Editing a nanobody against an SMI1/KNR4 family protein

The starting design is a nanobody (VHH) whose three CDR loops sit against strands and neighbouring loops of an SMI1/KNR4 family protein from Collinsella aerofaciens. All structures and binding outcomes here are computed, and none is measured. Residues are numbered sequentially along each chain, not by an antibody scheme.

Target: MSDVYQGLSGLPNFRCLGAADSGAITEAEAKLGLSFSKEYRSYLESCSFASVNGHELTGICKSPRLDVVGATRAERGNWPDIDPAWYVLERTGVDGIVAWQDADGIVYFSIPGSGYMVVCDSLLEYVKR

Starting design: EVQLLESGGGLVQAGDSLRLSCAASGRTRRLLVMGWFRQAPGKEREFVAAINLRLGSTYYADSVKGRFTISRDNAKNTVYLQMNSLKPEDTAIYYCAASVSYNPNTVADKEAYDYWGQGTQVTVSS

Predicted complex (target, then binder):
Amino acid sequence: MSDVYQGLSGLPNFRCLGAADSGAITEAEAKLGLSFSKEYRSYLESCSFASVNGHELTGICKSPRLDVVGATRAERGNWPDIDPAWYVLERTGVDGIVAWQDADGIVYFSIPGSGYMVVCDSLLEYVKR
Amino acid sequence: EVQLLESGGGLVQAGDSLRLSCAASGRTRRLLVMGWFRQAPGKEREFVAAINLRLGSTYYADSVKGRFTISRDNAKNTVYLQMNSLKPEDTAIYYCAASVSYNPNTVADKEAYDYWGQGTQVTVSS
């Protein structure tokens, strides 16, 4: 369906669960008090959860670790200076680093002891890393 | 590509106030921090103030605390430095700086900044 899905499906080890319900996506935004990027919303409309190229993305799913609402609420507690408009894109599992995204699609790392930094401009660019 | 343009410098008397502006243009959505450094004749460029553009947290050099205030207008991609109770020692070229990284432990380090303006002269006469 989407350009995001086609980009993801062309990368190594792509696995995707079925599309998330549009109402569930909107409800997740409301629970977090933020807007997803167009790219992240398109991703969810194709995959409620995906892993690809060594990345395990958040989504709309039962696992609190991978659920975007659950993951974002948990990491807001770990990162008191985090921008409330950022949602967790991936809990990397490496050195405590968390990947976040904003409504414009910019991806950020939070890095223990080192603060925050811009990583790239999109979900597709991020997973190619 | 981010460009920074300072304005508001000039010649004032000790005790006067002055407000500097720094307008950012280009790919400004990626900026996390903006700040001010200054360089007096014969001295190295030194930190003055910085602000986290997302959270509003502010940082000041000890020499300006209580006299200078940094603020932001994110809608205009602009930061301001309000300089009150100016002293001859504040005479310098004031440079705007910006970064795509934020670390509170290094915010005063000029090496933490990716983009720099050309500077605006502030001269404080006694």

In CDR1, R27 and R30 form salt bridges with target D121, and R29 with target D104, while L32 rests on target W86 and Y116. In CDR2, R54 forms a salt bridge with target D83 and a hydrogen bond with target Y108, and L55 lies against target D81. In CDR3, V100 and Y102 pair backbone to backbone with target V118 and Y116, and N103 hydrogen-bonds to the backbone of target S114. Each step edits the nanobody in the running best, initially this design.

The first step, R54H with S101D, gives a large loss in predicted affinity. Histidine replaces the arginine that reaches target D83 and Y108, and aspartate puts a charge where serine only grazes target Y116 and M117. The variant cannot be placed reliably on the target, and the two effects cannot be separated.

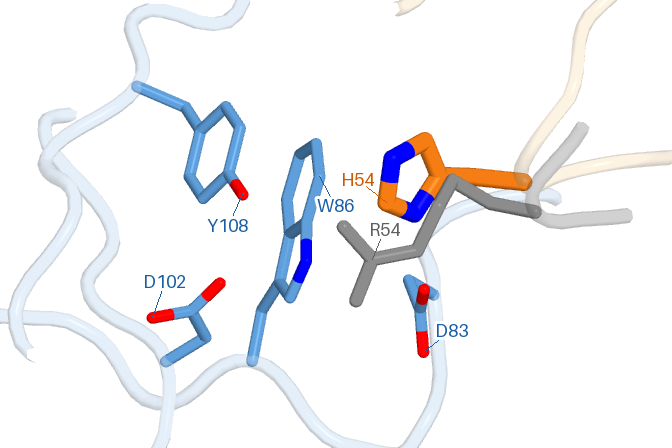
R54H near target D83, W86, D102 and Y108, with the old side chain gray, the new one orange and target residues blue. These views use one predicted model apiece and draw its polar contacts as dashes; the text follows the consensus of the predictions, so the two can differ.

After L32A, the binder is expected to lose affinity relative to the running best. Alanine keeps contact with target Y116 and adds a backbone hydrogen bond there, but gives up target W86. Despite some new contacts elsewhere, the salt bridges of binder R30 and R54 disappear, suggesting that leucine's bulk helps seat the whole interface.

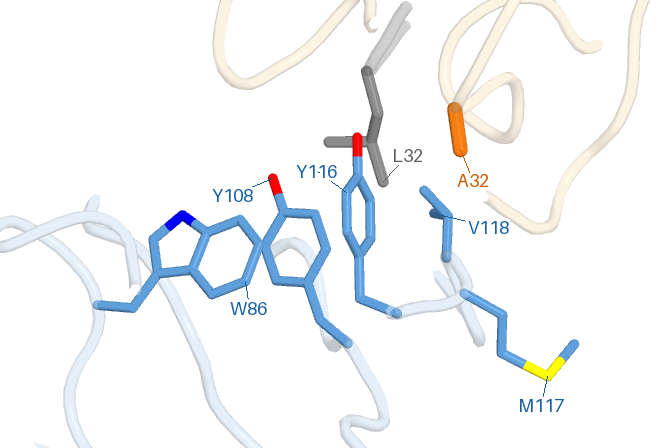
L32A beside target W86, Y108, Y116, M117 and V118.

The predicted consequence of R54I is greatly weakened binding. Isoleucine can reproduce neither arginine's salt bridge with target D83 nor its hydrogen bond with target Y108, and no dependable pose emerges. This site probably needs a long, charged side chain.

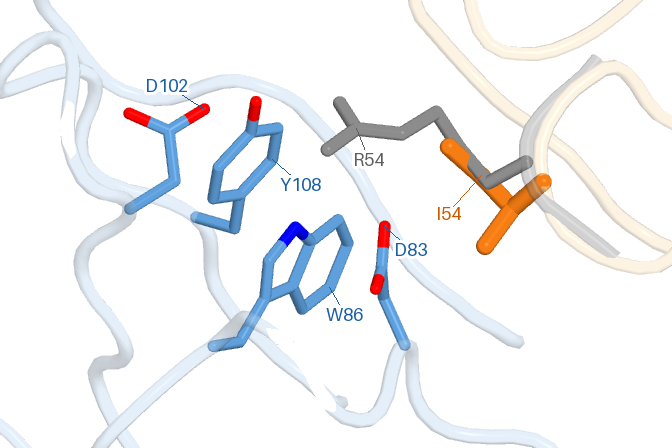
R54I near target D83, W86, D102 and Y108.

Y102L comes out as a neutral change in predicted binding. Leucine loses tyrosine's packing against target Y116, and binder N103 loses its hydrogen bond to target S114, but the backbone pairing with Y116 survives. That pairing seems to matter more than the ring. The starting design remains the running best.

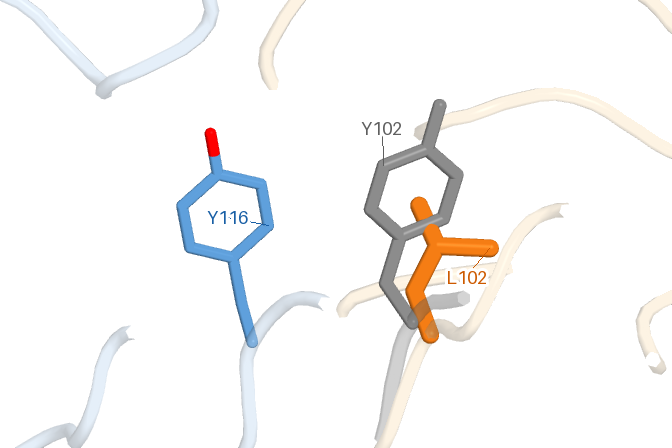
Y102L beside target Y116.

The variant with R29N and L53A gains predicted affinity. Asparagine trades arginine's salt bridge and packing with target D104 for a hydrogen bond to the same residue. Binder position 53 has no lasting target contact as either leucine or alanine. The salt bridge appears dispensable, though neither edit can be credited alone. Both are carried forward.

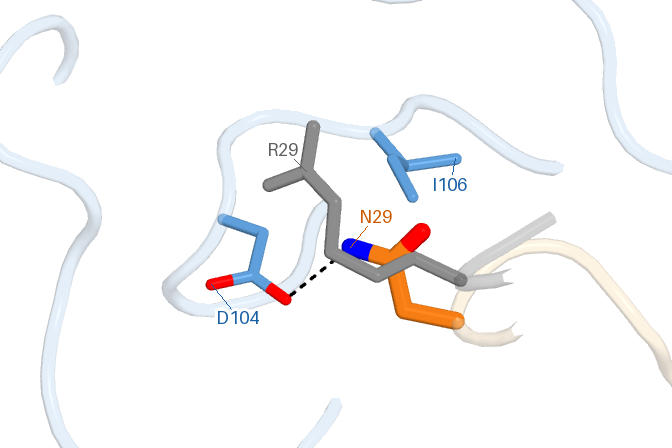
R29N beside target D104 and I106.

After R54V, computed affinity falls far below that of the running best. Valine still touches target D83, as arginine does in this design, but the salt bridge and the hydrogen bond to target Y108 are gone. Nonpolar contact seems a poor substitute for pairing with the aspartate's charge.

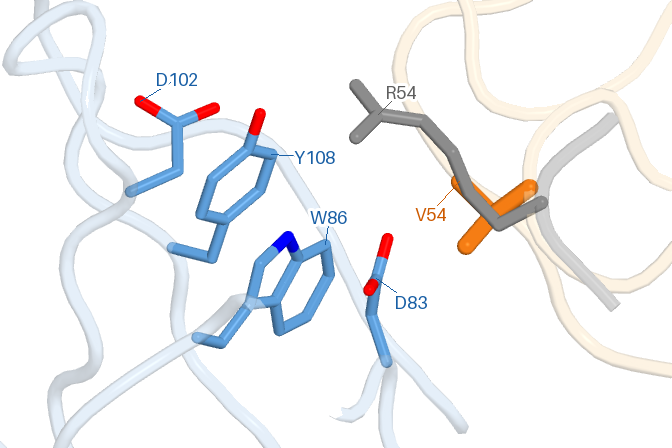
R54V near target D83, W86, D102 and Y108.

The modelled consequence of V33A is stronger binding. Neither valine nor alanine holds a contact with the target, although binder Y102 now reaches target D81. The smaller side chain may let the loops settle differently, but the contacts do not establish the cause. V33A joins the running best.

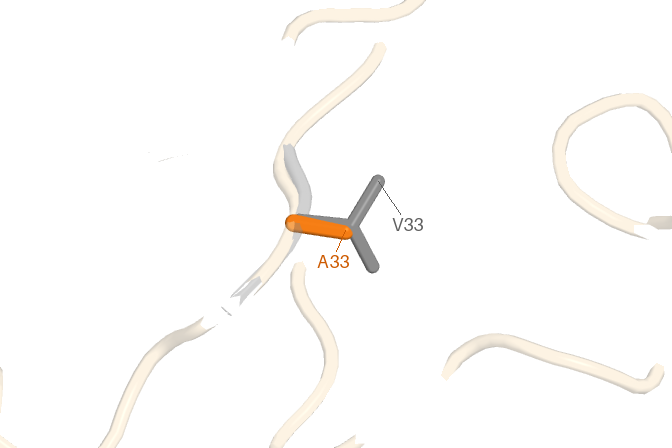
V33A, with no target residue close enough to be drawn.

N29L is a predicted setback. Asparagine hydrogen-bonds to target D104 and lies against target I106, whereas leucine only brushes these residues and target Y108. Binder L32 picks up target V118, but this apparently does not make up for losing a polar partner for the aspartate.

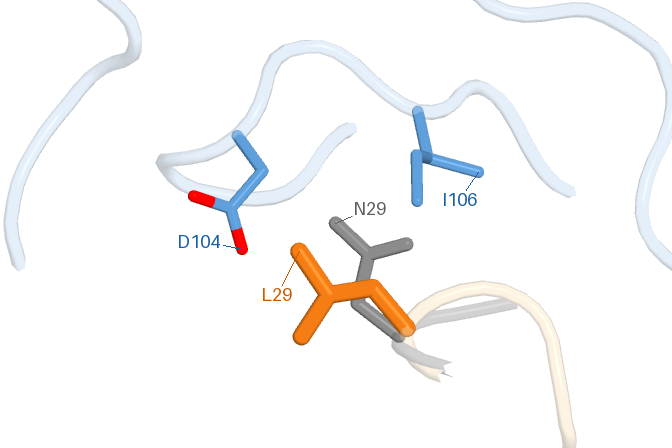
N29L beside target D104 and I106.

The variant with L32Y and S101L shows a large loss in predicted affinity and has no trustworthy pose. In the running best, L32 nestles among target W86, Y108, Y116 and M117, while S101 skims the last two. Both replacements are larger, so crowding is plausible, but either could be responsible.

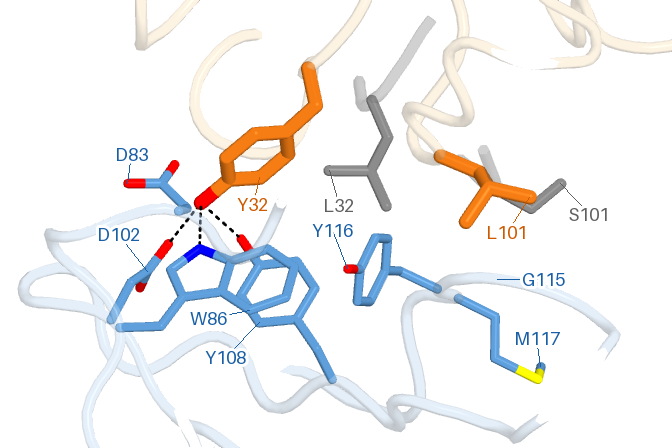
L32Y and S101L near target D83, W86, D102, Y108, G115, Y116 and M117.

After L55H, the binder is expected to have lower affinity than the running best. Histidine keeps leucine's contact with target D81 and adds a hydrogen bond to its backbone, while binder Y102 loses touch with that residue. An extra hydrogen bond need not pay off, perhaps because a flat ring fits this loop less well.

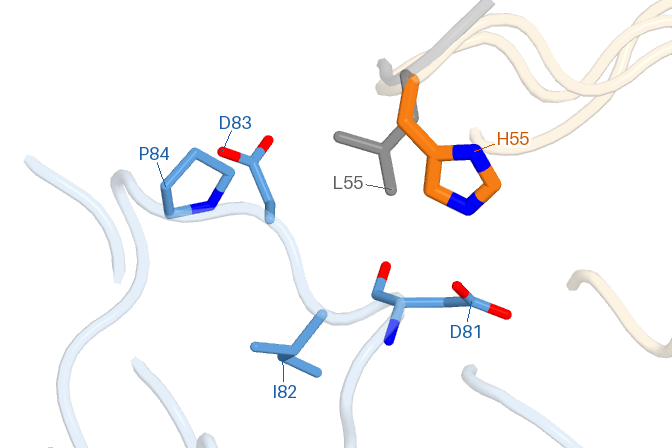
L55H beside target D81, I82, D83 and P84.

The predicted consequence of L32K is much weaker binding, with no reliable placement on the target. Lysine brings a charge to the spot where leucine meets target W86, Y108, Y116 and M117. Shedding water from that charge among largely nonpolar side chains is likely to be costly.

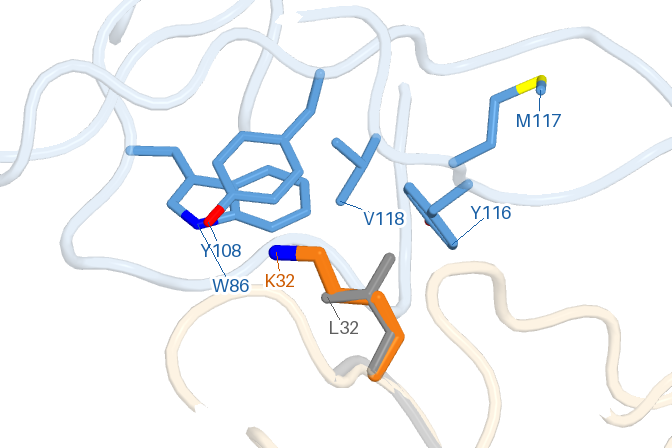
L32K laid onto the earlier design's pose, among target W86, Y108, Y116, M117 and V118.

V100T amounts to a neutral change in computed affinity. Threonine has nearly the shape of valine and preserves both the backbone pairing and the packing with target V118. Its hydroxyl seems tolerated without adding anything, and the running best keeps valine.

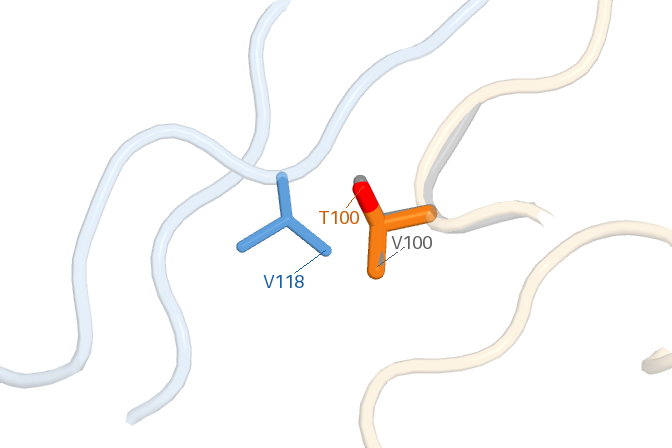
V100T beside target V118.

The N52R variant gains predicted affinity. Asparagine has no persistent target contact, but the longer arginine hydrogen-bonds to the backbone of target D81. Binder L55 moves from D81 onto target D83 and P84, binder Y102 also leaves D81, and binder R54 loses its hydrogen bond to target Y108. The added reach and positive charge beside an acidic loop may outweigh those losses. N52R is carried forward.

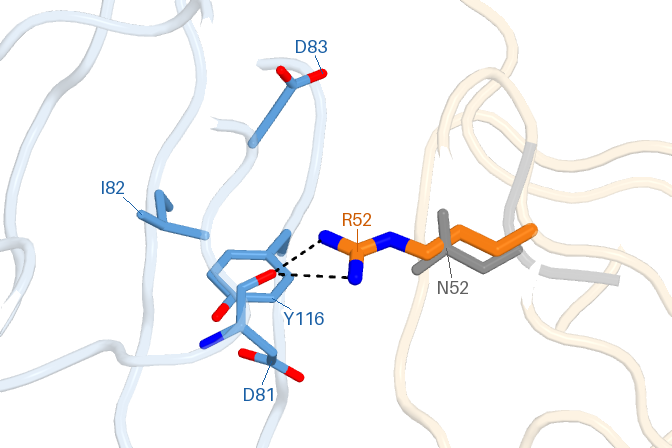
N52R near target D81, I82, D83 and Y116.

After N29Y, modelled affinity drops below that of the running best. Tyrosine retains the packing on target I106 but loses the hydrogen bond to target D104, and binder L32 again picks up target V118. As with leucine here, the missing bond to the aspartate is a likely cause.

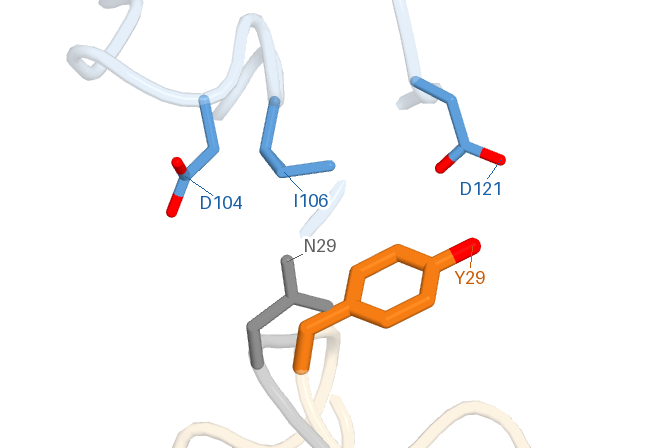
N29Y near target D104, I106 and D121.

The expected consequence of L55F is sharply weakened binding. Leucine lies on target D83 and P84, whereas phenylalanine lies on target I82 and P84, and binder S101 gains contact with target M117. These modest shifts do not explain so large a loss, though both rings tried here fare worse than leucine.

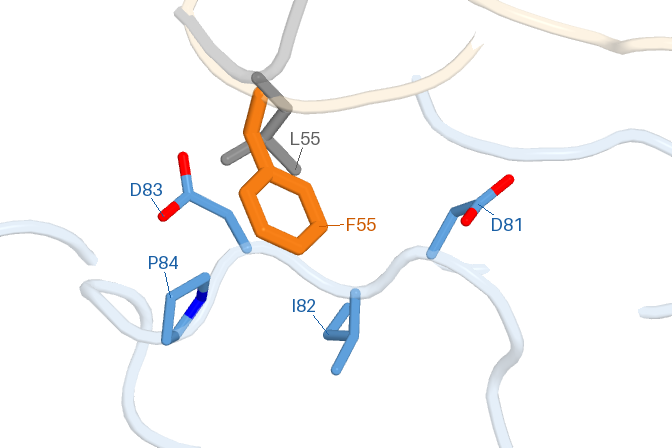
L55F beside target D81, I82, D83 and P84.

R30L with N103D is a setback in predicted binding. Leucine keeps arginine's contact with target V118 and adds target I106, but forfeits the salt bridge with target D121. Aspartate rests on target S114 and G115 just as asparagine does. The lost bridge and the added negative charge could each hurt on this acidic target, and the step does not separate them.

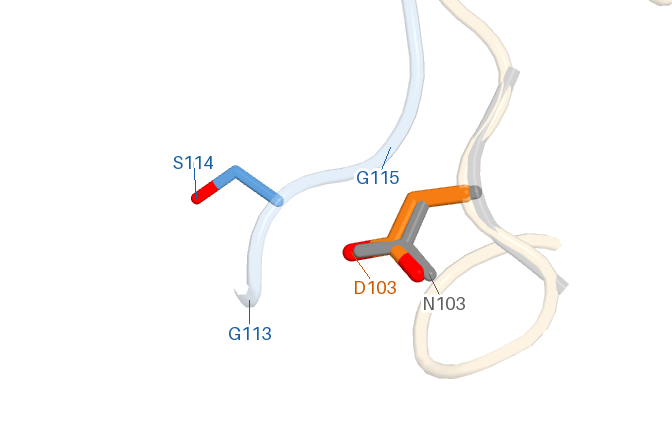
N103D beside target G113, S114 and G115.

The R54A variant loses predicted affinity. Alanine touches target D83 but cannot form the salt bridge. Binder R52 now makes one with target D81, and binder L55 returns to D81 from target D83 and P84. That alternative charge pair may explain why the loss is milder than with isoleucine or valine, which were tried without R52.

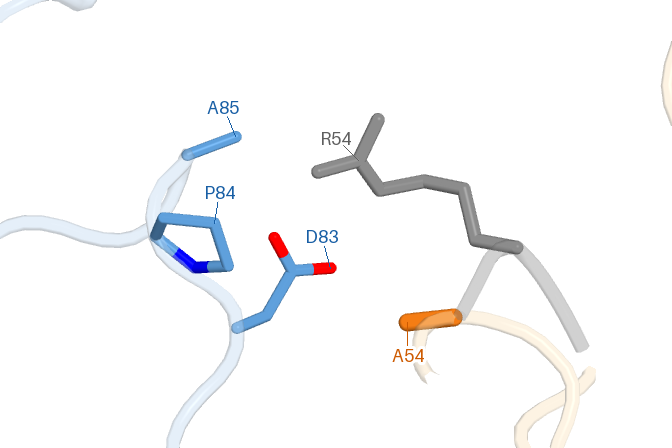
R54A near target D83, P84 and A85.

The best design overall carries R29N, V33A, N52R and L53A. It is predicted to bind far better than the start, with a confidently modelled interface.

Final design: EVQLLESGGGLVQAGDSLRLSCAASGRTNRLLAMGWFRQAPGKEREFVAAIRARLGSTYYADSVKGRFTISRDNAKNTVYLQMNSLKPEDTAIYYCAASVSYNPNTVADKEAYDYWGQGTQVTVSS

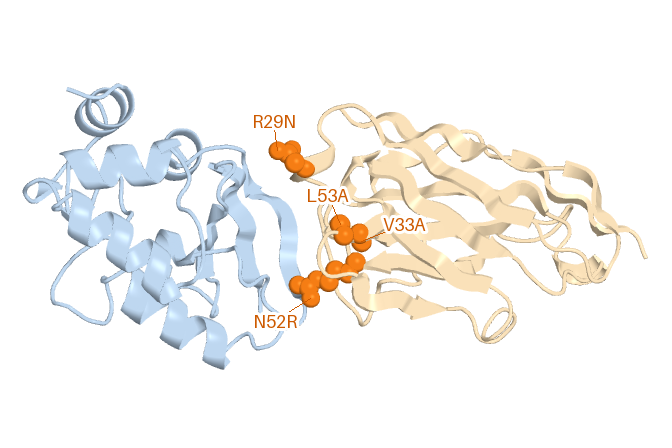
The whole final complex, with the target pale blue, the binder pale orange and side chains that differ from the start as orange spheres.

For this target, the predictions favor a nonpolar centre flanked by partners for its aspartates. Binder position 32 suits leucine, set among target W86, Y108, Y116 and M117. Position 54 calls for arginine to pair with target D83, supported by arginine at 52 reaching the backbone of target D81 and leucine at 55 against target D83 and P84. Position 29 suits a hydrogen-bond donor for target D104, such as asparagine. The arginines at 27 and 30 pair with target D121, though neither is tested alone. Binder positions 100 and 102 hold the target's strand at V118 and Y116 through their backbones and tolerate the side-chain swaps tried, while alanine is favored over valine at 33, without a direct contact.

The predictions argue against shrinking or charging binder position 32, removing the arginine at 54, placing rings at 55, and giving up the bond to target D104 for a bulky hydrophobic side chain at 29.